What the Predictions Favored in a Nanobody Against a Muconolactone Isomerase Domain Protein

A glutamine on one of the target's helices was the most distinctive residue of this site, since the starting nanobody met it with both its framework and its CDR3 loop. The target was a bacterial muconolactone isomerase domain-containing protein.

Target sequence: MLVMGIFKLRKPAGMSDKEFYTVWQKESEAAMEAVRQGAIKAVWKAAGNPWVIAVIDVGSGDDIDHALQGLPIWRMGYQQMVESIEWIPLRPYENWAEDLKRLAAEAA

Starting nanobody: EVQLQASGGGFVQPGGSLRLSCAASGSISSLPYVGWFRQAPGKEREFVSAISTGRSGFSYYADSVKGRFTISRDNSKNTVYLQMNSLRAEDTATYYCAPHQIFVLPSEIEYWGQGTQVTVSS

Predicted structure:
Amino acid sequence: MLVMGIFKLRKPAGMSDKEFYTVWQKESEAAMEAVRQGAIKAVWKAAGNPWVIAVIDVGSGDDIDHALQGLPIWRMGYQQMVESIEWIPLRPYENWAEDLKRLAAEAA
Amino acid sequence: EVQLQASGGGFVQPGGSLRLSCAASGSISSLPYVGWFRQAPGKEREFVSAISTGRSGFSYYADSVKGRFTISRDNSKNTVYLQMNSLRAEDTATYYCAPHQIFVLPSEIEYWGQGTQVTVSS
């Protein structure tokens, strides 16, 4: 199952810029390795926002939680740097295109 | 503490197949993932494949082996397998299995058991 995660980061009160970016740097190293390993299909930094967007292919919600537990932010105890995560399940567009053939033919 | 031991390596001709085994000293379900890694002479150890020990059996592969290698597990035997098909000379390496977690770097893995040698040559 393809799932898109939108991670919105926020520097917590009392954290320095140096600490915030240092932790994010470790997070970025782990993310790039996960892409090389094929655990993540792709990852982007949102331009102009402190957001990270990732697309993963998982077997179940268990894999999502196991992935989160492996993140440097989680392992190092910096969960407060994550303001929110939005999870959006995805379908391959070609599968939707096949549905559309049927839906267009059946429409009243 | 679960210890993992790789075995099943050998000599094979290009295009051939081998199946490696990773036997666990205890229940592999106590680990989130089991990973296969390899190291060729003079090169850094690299990721090959990993499988979730949970119900999903979710697995993922390095691009260089995708479509040729299949990772699987048998929890009742506490064993993870790597089926290697369409082997090439560049697959020649010592293969290791280790506990794995997504987002953990290979350099952060503390325990490496004995590897098993795979040699692909005509």

All structures and effects here were computed, with each outcome resting on how a predicted interface was rated and none on measurement. Residues are numbered sequentially along each chain, without an antibody numbering scheme.

That glutamine, target Gln37, touched binder Phe47, Tyr60 and His100. To one side, CDR2 lay against target Asp57, Val58, Gly59 and Asp63. To the other, CDR3 reached target Glu33 and Arg75 and set its Phe103 in a hydrophobic pocket between helices. Each candidate was made from and compared with the reference, the best design up to that point.

1. S52F+S56I was strongly disfavored by the calculation. In CDR2, Ser52 had grazed target Asp63, while Ser56 had hydrogen-bonded to it and packed on target Gly59. The candidate had no reliable binding pose, so its contacts could not be read. Two bulky hydrophobic groups probably suited the carboxylate's surroundings poorly.

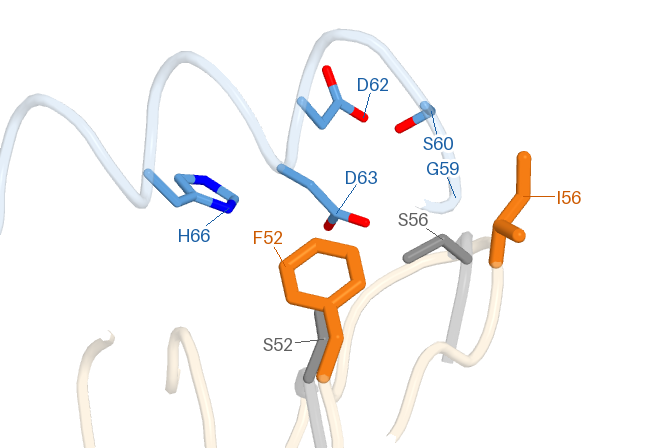
S52F+S56I near target Gly59 and Asp63, with old side chains in gray, new ones in orange and target residues in blue. Throughout, dashed lines are the polar contacts of just the one model drawn; the text follows the consensus of the predictions, so the two can differ.

2. With Y33H, the calculation was indifferent. This CDR1 tyrosine had only brushed target Asp63 and His66, and histidine made no consistent contact, so there seemed little to lose. Binder Tyr61 gained a backbone hydrogen bond to target Gln37 and binder Val104 left target Arg75. The reference stayed.

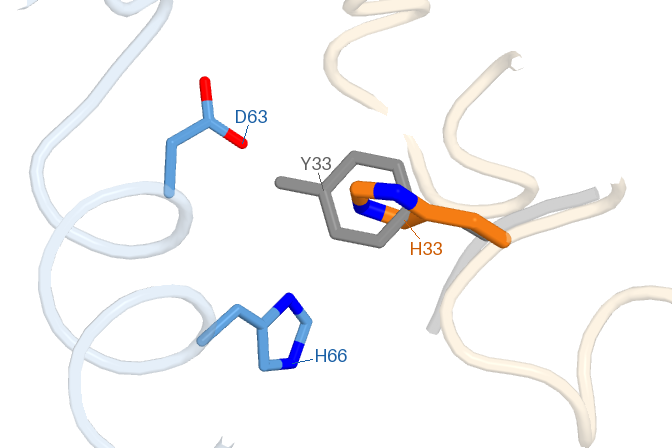
Y33H beside target Asp63 and His66.

3. S52G was neither favored nor disfavored, and was not kept. Glycine gave up the serine's faint contact with target Asp63, and several packing contacts shifted elsewhere. The hydroxyl at binder position 52 was apparently dispensable in this setting.

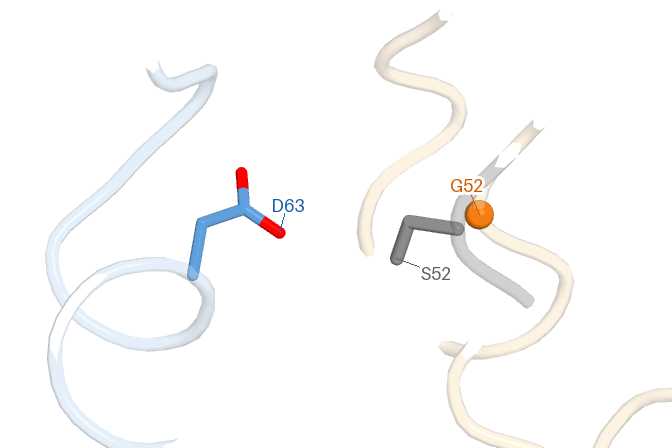
S52G next to target Asp63.

4. The calculation strongly disfavored V104E+P106H. In CDR3, Val104 had packed on target Arg75 and Pro106 on target Glu33. Although the new side chains might have seemed complementary to those charges, no dependable pose emerged. Losing the proline may have loosened the loop, but neither mutation was tested alone.

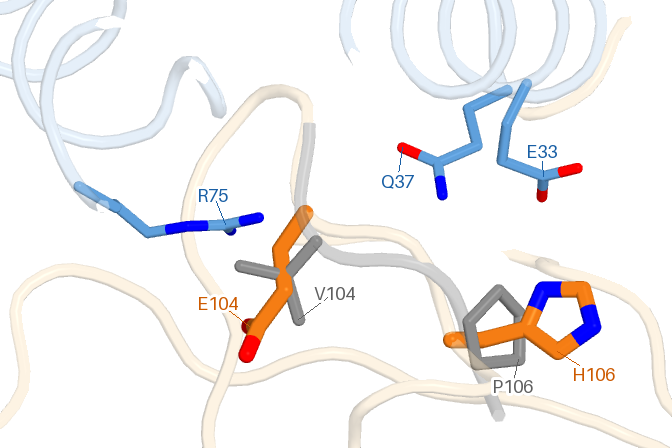
V104E+P106H with target Glu33, Gln37 and Arg75.

5. F58H was favored and became the reference. In CDR2, phenylalanine had packed on target Asp57 and Val58. Histidine kept that packing, extended it to Gly59 and hydrogen-bonded to Asp57. Binder Ser52 also gained a bond to target Asp63, while binder Tyr60 traded packing on target Gln37 and Gly38 for a bond to the Asp57 backbone. A ring with a polar edge seemed well suited to this acidic strand.

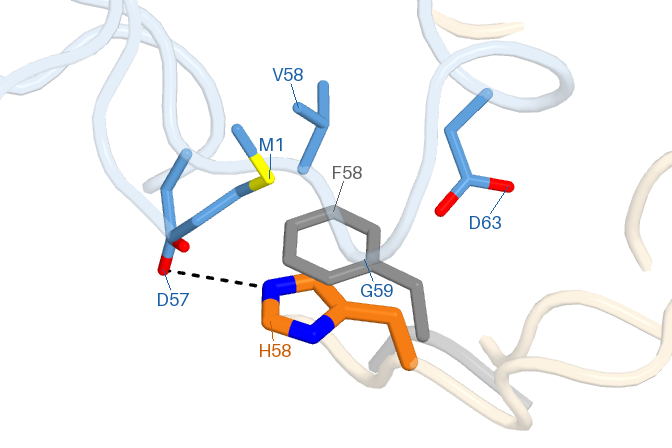
F58H against target Asp57, Val58 and Gly59.

6. Candidate S56T+L105Y was disfavored. In CDR2, threonine lost the serine's hydrogen bond to target Asp63 and only skimmed Gly59 and Ser60; binder Ser52 lost its Asp63 bond too. In CDR3, tyrosine kept the leucine's packing on target Glu33 and added bonds to Arg36 and the Glu29 backbone. The CDR2 losses may have outweighed these gains, though the two effects could not be separated.

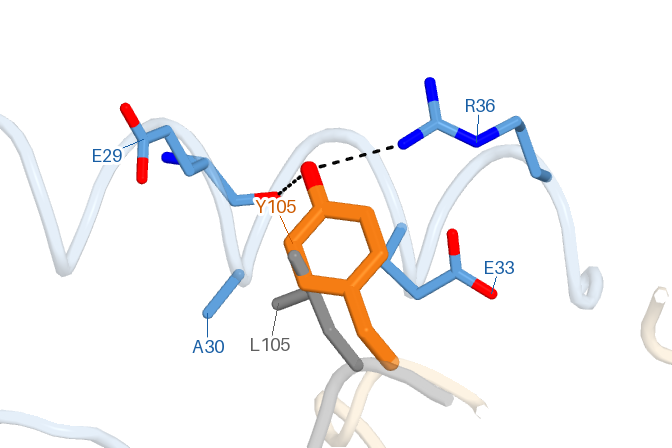
L105Y with target Glu29, Glu33 and Arg36.

7. Q101E+I102P was heavily disfavored by the calculation. These CDR3 residues had packed on target Gly70 and Ala39, respectively. Glutamate held no stable contact, and proline left Ala39 and merely grazed target Ala67 and Gly70. Proline also restricts the backbone, which may have distorted the loop.

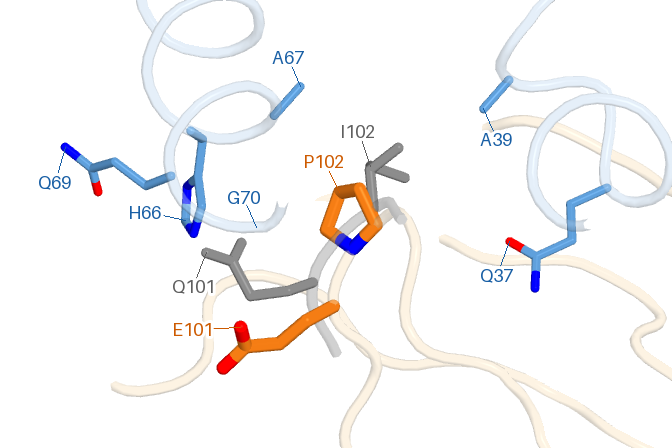
Q101E+I102P near target Ala39, Ala67 and Gly70.

8. On its own, Q101E was disfavored, though less severely. Packing on target Gly70 dwindled to a light touch, and binder Val104 left target Arg75. A charge was probably harder to accommodate against this helix than a neutral amide. The comparison suggested that I102P had added to the previous candidate's penalty.

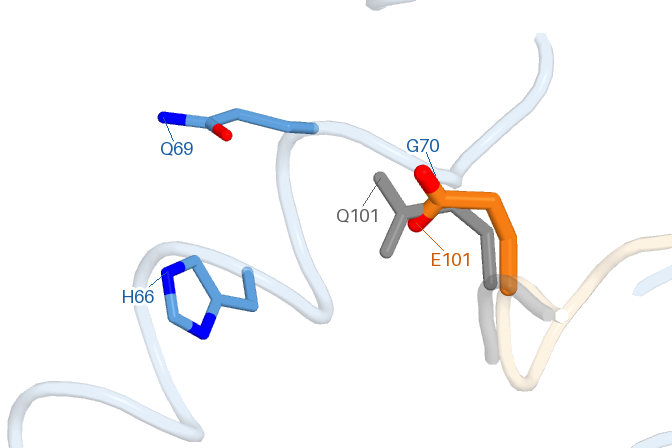
Q101E beside target His66, Gln69 and Gly70.

9. The calculation came out strongly against I102Y+P106A. Tyrosine kept the isoleucine's contact with target Ala39, added Val58 and Ala67, and hydrogen-bonded to the Asp57 backbone. Alanine lost the proline's packing on target Glu33. The contacts did not explain so large a drop; crowding at binder position 102 or a floppier loop were both possible.

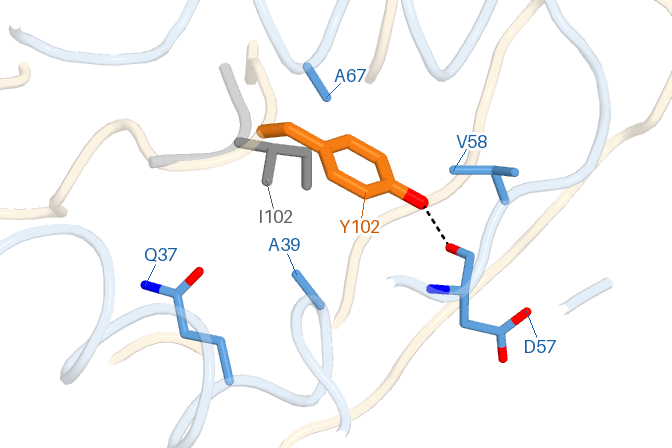
I102Y among target Ala39, Asp57, Val58 and Ala67.

10. F103I was disfavored. The CDR3 phenylalanine had packed on target Ala30, Ala31, Ala34, Ile40, Ala67 and Leu71, of which isoleucine retained Ala30, Ala34 and Leu71. A side chain that branches close to the backbone may have fitted this part of the loop awkwardly while reaching less of the pocket.

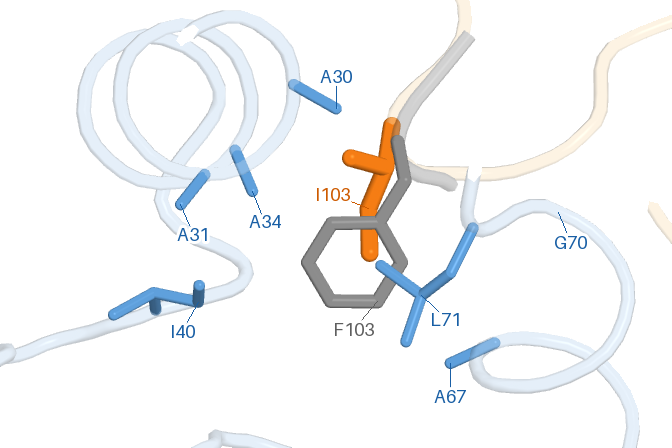
F103I in the pocket around target Ala30, Ala34, Ile40, Ala67 and Leu71.

11. The calculation disfavored H100L. The CDR3 histidine had hydrogen-bonded to target Gln37, whereas leucine scarcely reached it, and binder Ile102 came away from target Ala39. Leucine offers an amide neither a polar group nor a flat face, which plausibly cost it a close contact.

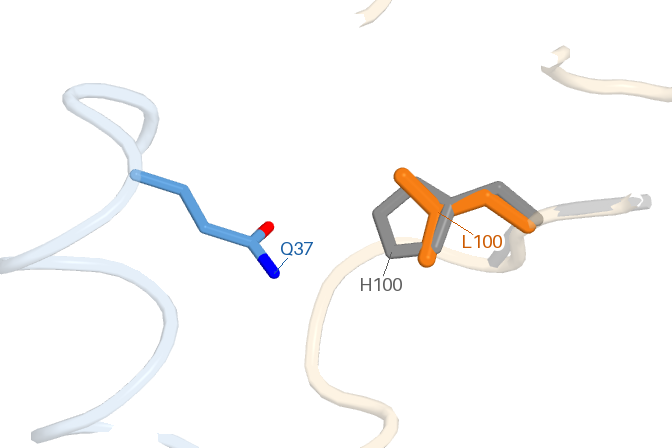
H100L facing target Gln37.

12. F103G+I109Y was favored by the calculation and carried forward. Glycine surrendered all the phenylalanine's pocket packing, but the binder backbone at positions 103 and 104 now hydrogen-bonded to target Gln37. Binder Tyr33 also bonded to the backbone of target Asp63. Position 109 of CDR3 had no lasting target contact before or after. Glycine may have let the loop settle around Gln37, although an indirect contribution from Tyr109 could not be excluded.

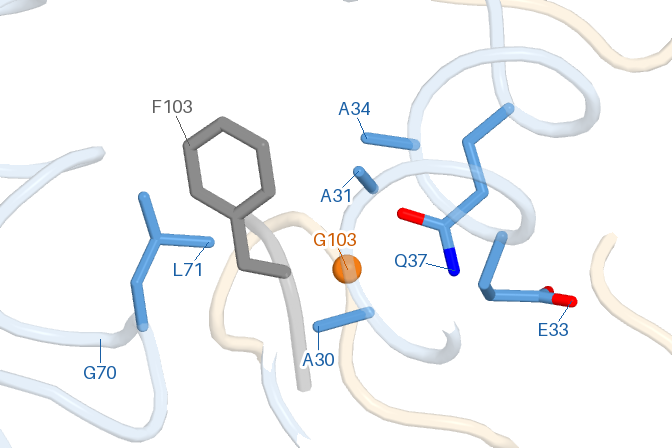
F103G with target Ala30, Ala34, Gln37 and Leu71.

13. H100W+V104K was favored, replacing the reference. Tryptophan packed on target Gln37 where histidine had hydrogen-bonded. Lysine lost the valine's backbone bond to Gln37 and only lightly touched it and target Glu33, but the backbone of binder Gln101 gained a bond to Gln37. Binder Tyr33 switched to the side chain of target Asp63 as binder Ser52 let go. A broad ring against the amide, or positive charge near Glu33, could have helped.

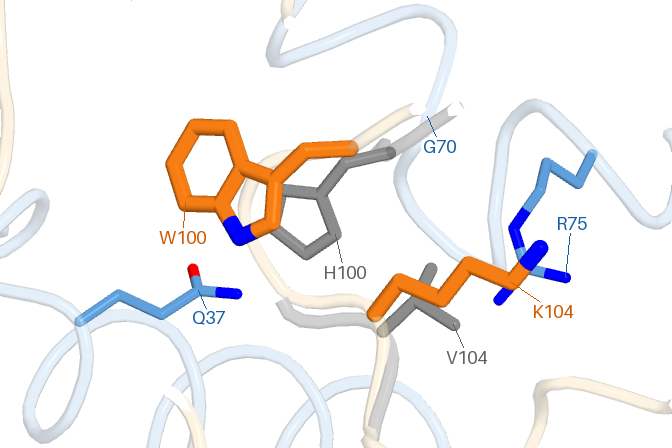
V104K+H100W near target Gln37, Gly70 and Arg75.

14. For H58Y+W100F, the calculation showed no clear preference, and the reference stood. Tyrosine preserved the histidine's contacts with target Asp57, Val58 and Gly59 and added a bond to the Met1 backbone. Phenylalanine packed on target Gln37 as tryptophan had. However, binder Gln101 lost its Gln37 bond and binder Glu108 its salt bridge to target Arg75. Both rings seemed tolerated, unless a gain masked a loss.

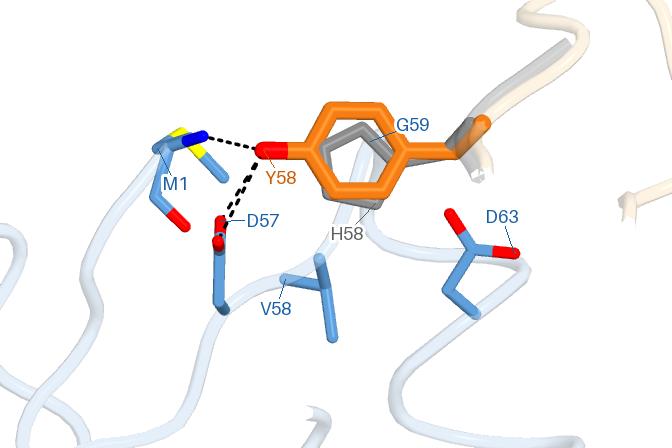
H58Y against target Met1, Asp57, Val58 and Gly59.

15. G103Y+L105N was disfavored by the calculation. Tyrosine refilled the pocket at target Ala30, Ala34, Ala67 and Leu71, but the glycine's backbone bond to target Gln37 disappeared. Asparagine kept the leucine's packing on target Glu33 and added a backbone bond. Binder Tyr33 and Phe47 lost contacts, hinting that filling the pocket had shifted the rest of the nanobody.

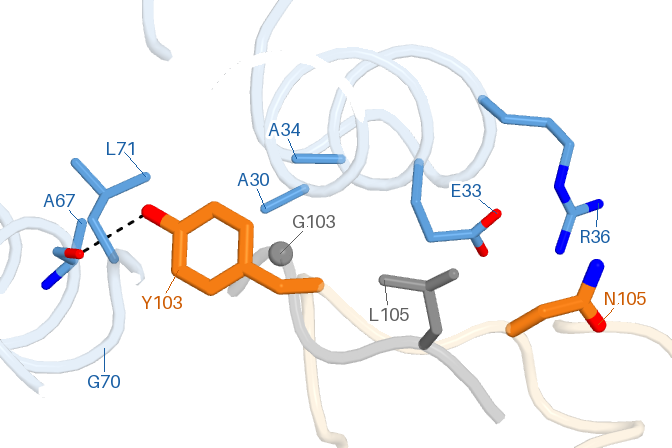
G103Y+L105N with target Ala30, Glu33, Ala34, Ala67 and Leu71.

16. The calculation disfavored I102K+P106N by a wide margin. Lysine retained the isoleucine's packing on target Ala39 but lost Ala67, while asparagine, like proline, just brushed target Glu33. Binder Gln101 lost its backbone bond to target Gln37. Charge among the alanines, or the loss of proline's rigidity, may have been responsible.

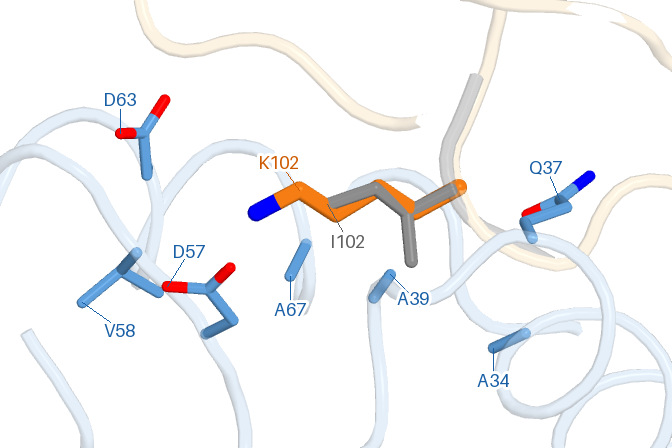
I102K near target Ala39, Asp57 and Ala67.

17. Candidate H58L+I102T was disfavored. Leucine still packed on target Asp57 and Val58 but lacked the histidine's hydrogen bond and its Gly59 contact. Threonine held target Ala67 and lost Ala39. Each mutation thinned the interface, and either could have accounted for the decline.

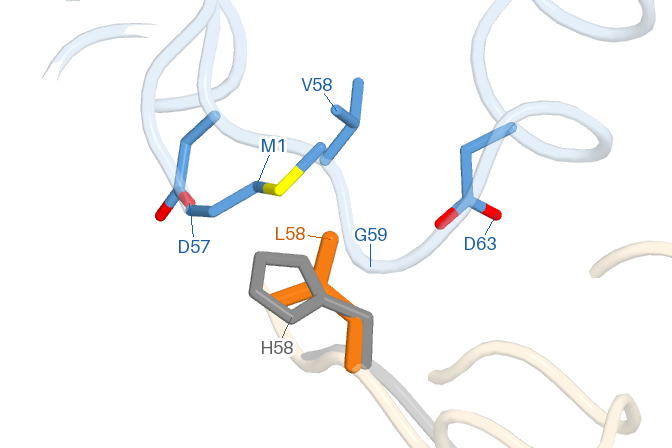
H58L beside target Asp57, Val58 and Gly59.

18. G103D+L105Y was strongly disfavored. Aspartate packed on target Ala30, Gly70 and Leu71 and formed a salt bridge with Arg75, while binder Glu108 lost its own. Binder positions 101 and 103 both lost their backbone bonds to target Gln37, though Trp100 and Lys104 gained bonds to it. Tyrosine kept the leucine's Glu33 contact and reached target Glu29. Placing a carboxylate in a hydrophobic pocket probably cost more than the exchanged salt bridge repaid.

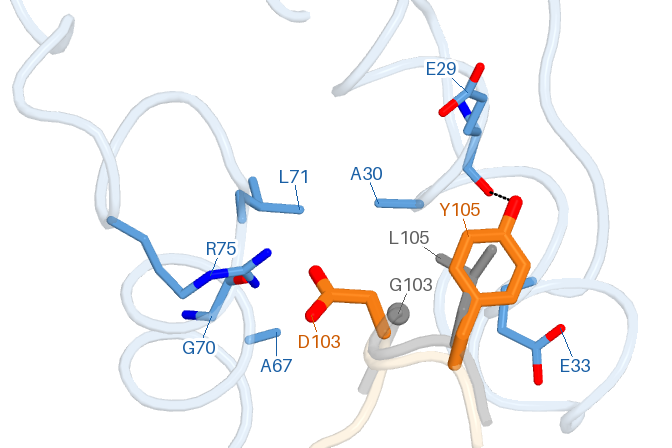
G103D+L105Y with target Glu29, Ala30, Glu33, Leu71 and Arg75.

The best design overall was candidate 13, carrying F58H+H100W+F103G+V104K+I109Y. The calculation strongly favored it over the starting nanobody and predicted its interface with confidence.

Final nanobody: EVQLQASGGGFVQPGGSLRLSCAASGSISSLPYVGWFRQAPGKEREFVSAISTGRSGHSYYADSVKGRFTISRDNSKNTVYLQMNSLRAEDTATYYCAPWQIGKLPSEYEYWGQGTQVTVSS

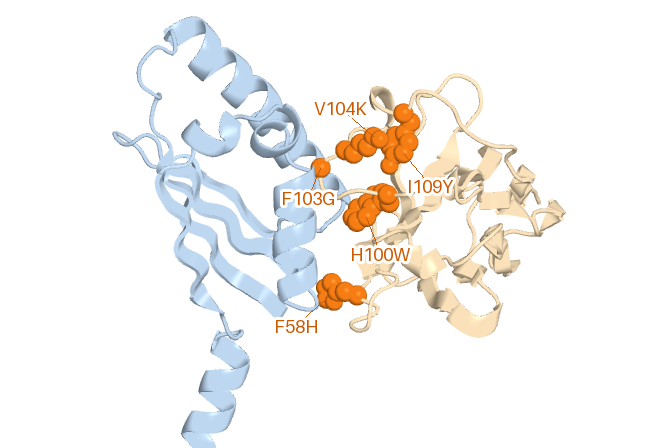
The whole final complex, with the target in pale blue, the binder in pale orange and side chains that differ from the start as orange spheres.

The predictions favored a binder built around target Gln37, with an aromatic ring at binder position 100, packing from Phe47, and backbone hydrogen bonds from Gln101 and Gly103. On the target's Asp57 to Gly59 stretch, they favored a ring able to hydrogen-bond at binder position 58, the only gain traced to a single mutation. Binder Ile102 supplied compact hydrophobic packing on target Ala39 and Ala67. Around the edge, binder Tyr33 met target Asp63, Leu105 met Glu33, and Glu108 paired with Arg75.

The predictions argued against leucine at binder position 100, glutamate at 101, and isoleucine at 103. Candidates that put tyrosine or aspartate in place of Gly103, or replaced Ser56, Ile102, Leu105 or Pro106, were also disfavored, though always with a second mutation present. Filling the hydrophobic pocket was not required, and the calculation preferred a loop that engaged target Gln37 through its backbone while the CDR2 contacts stayed in place.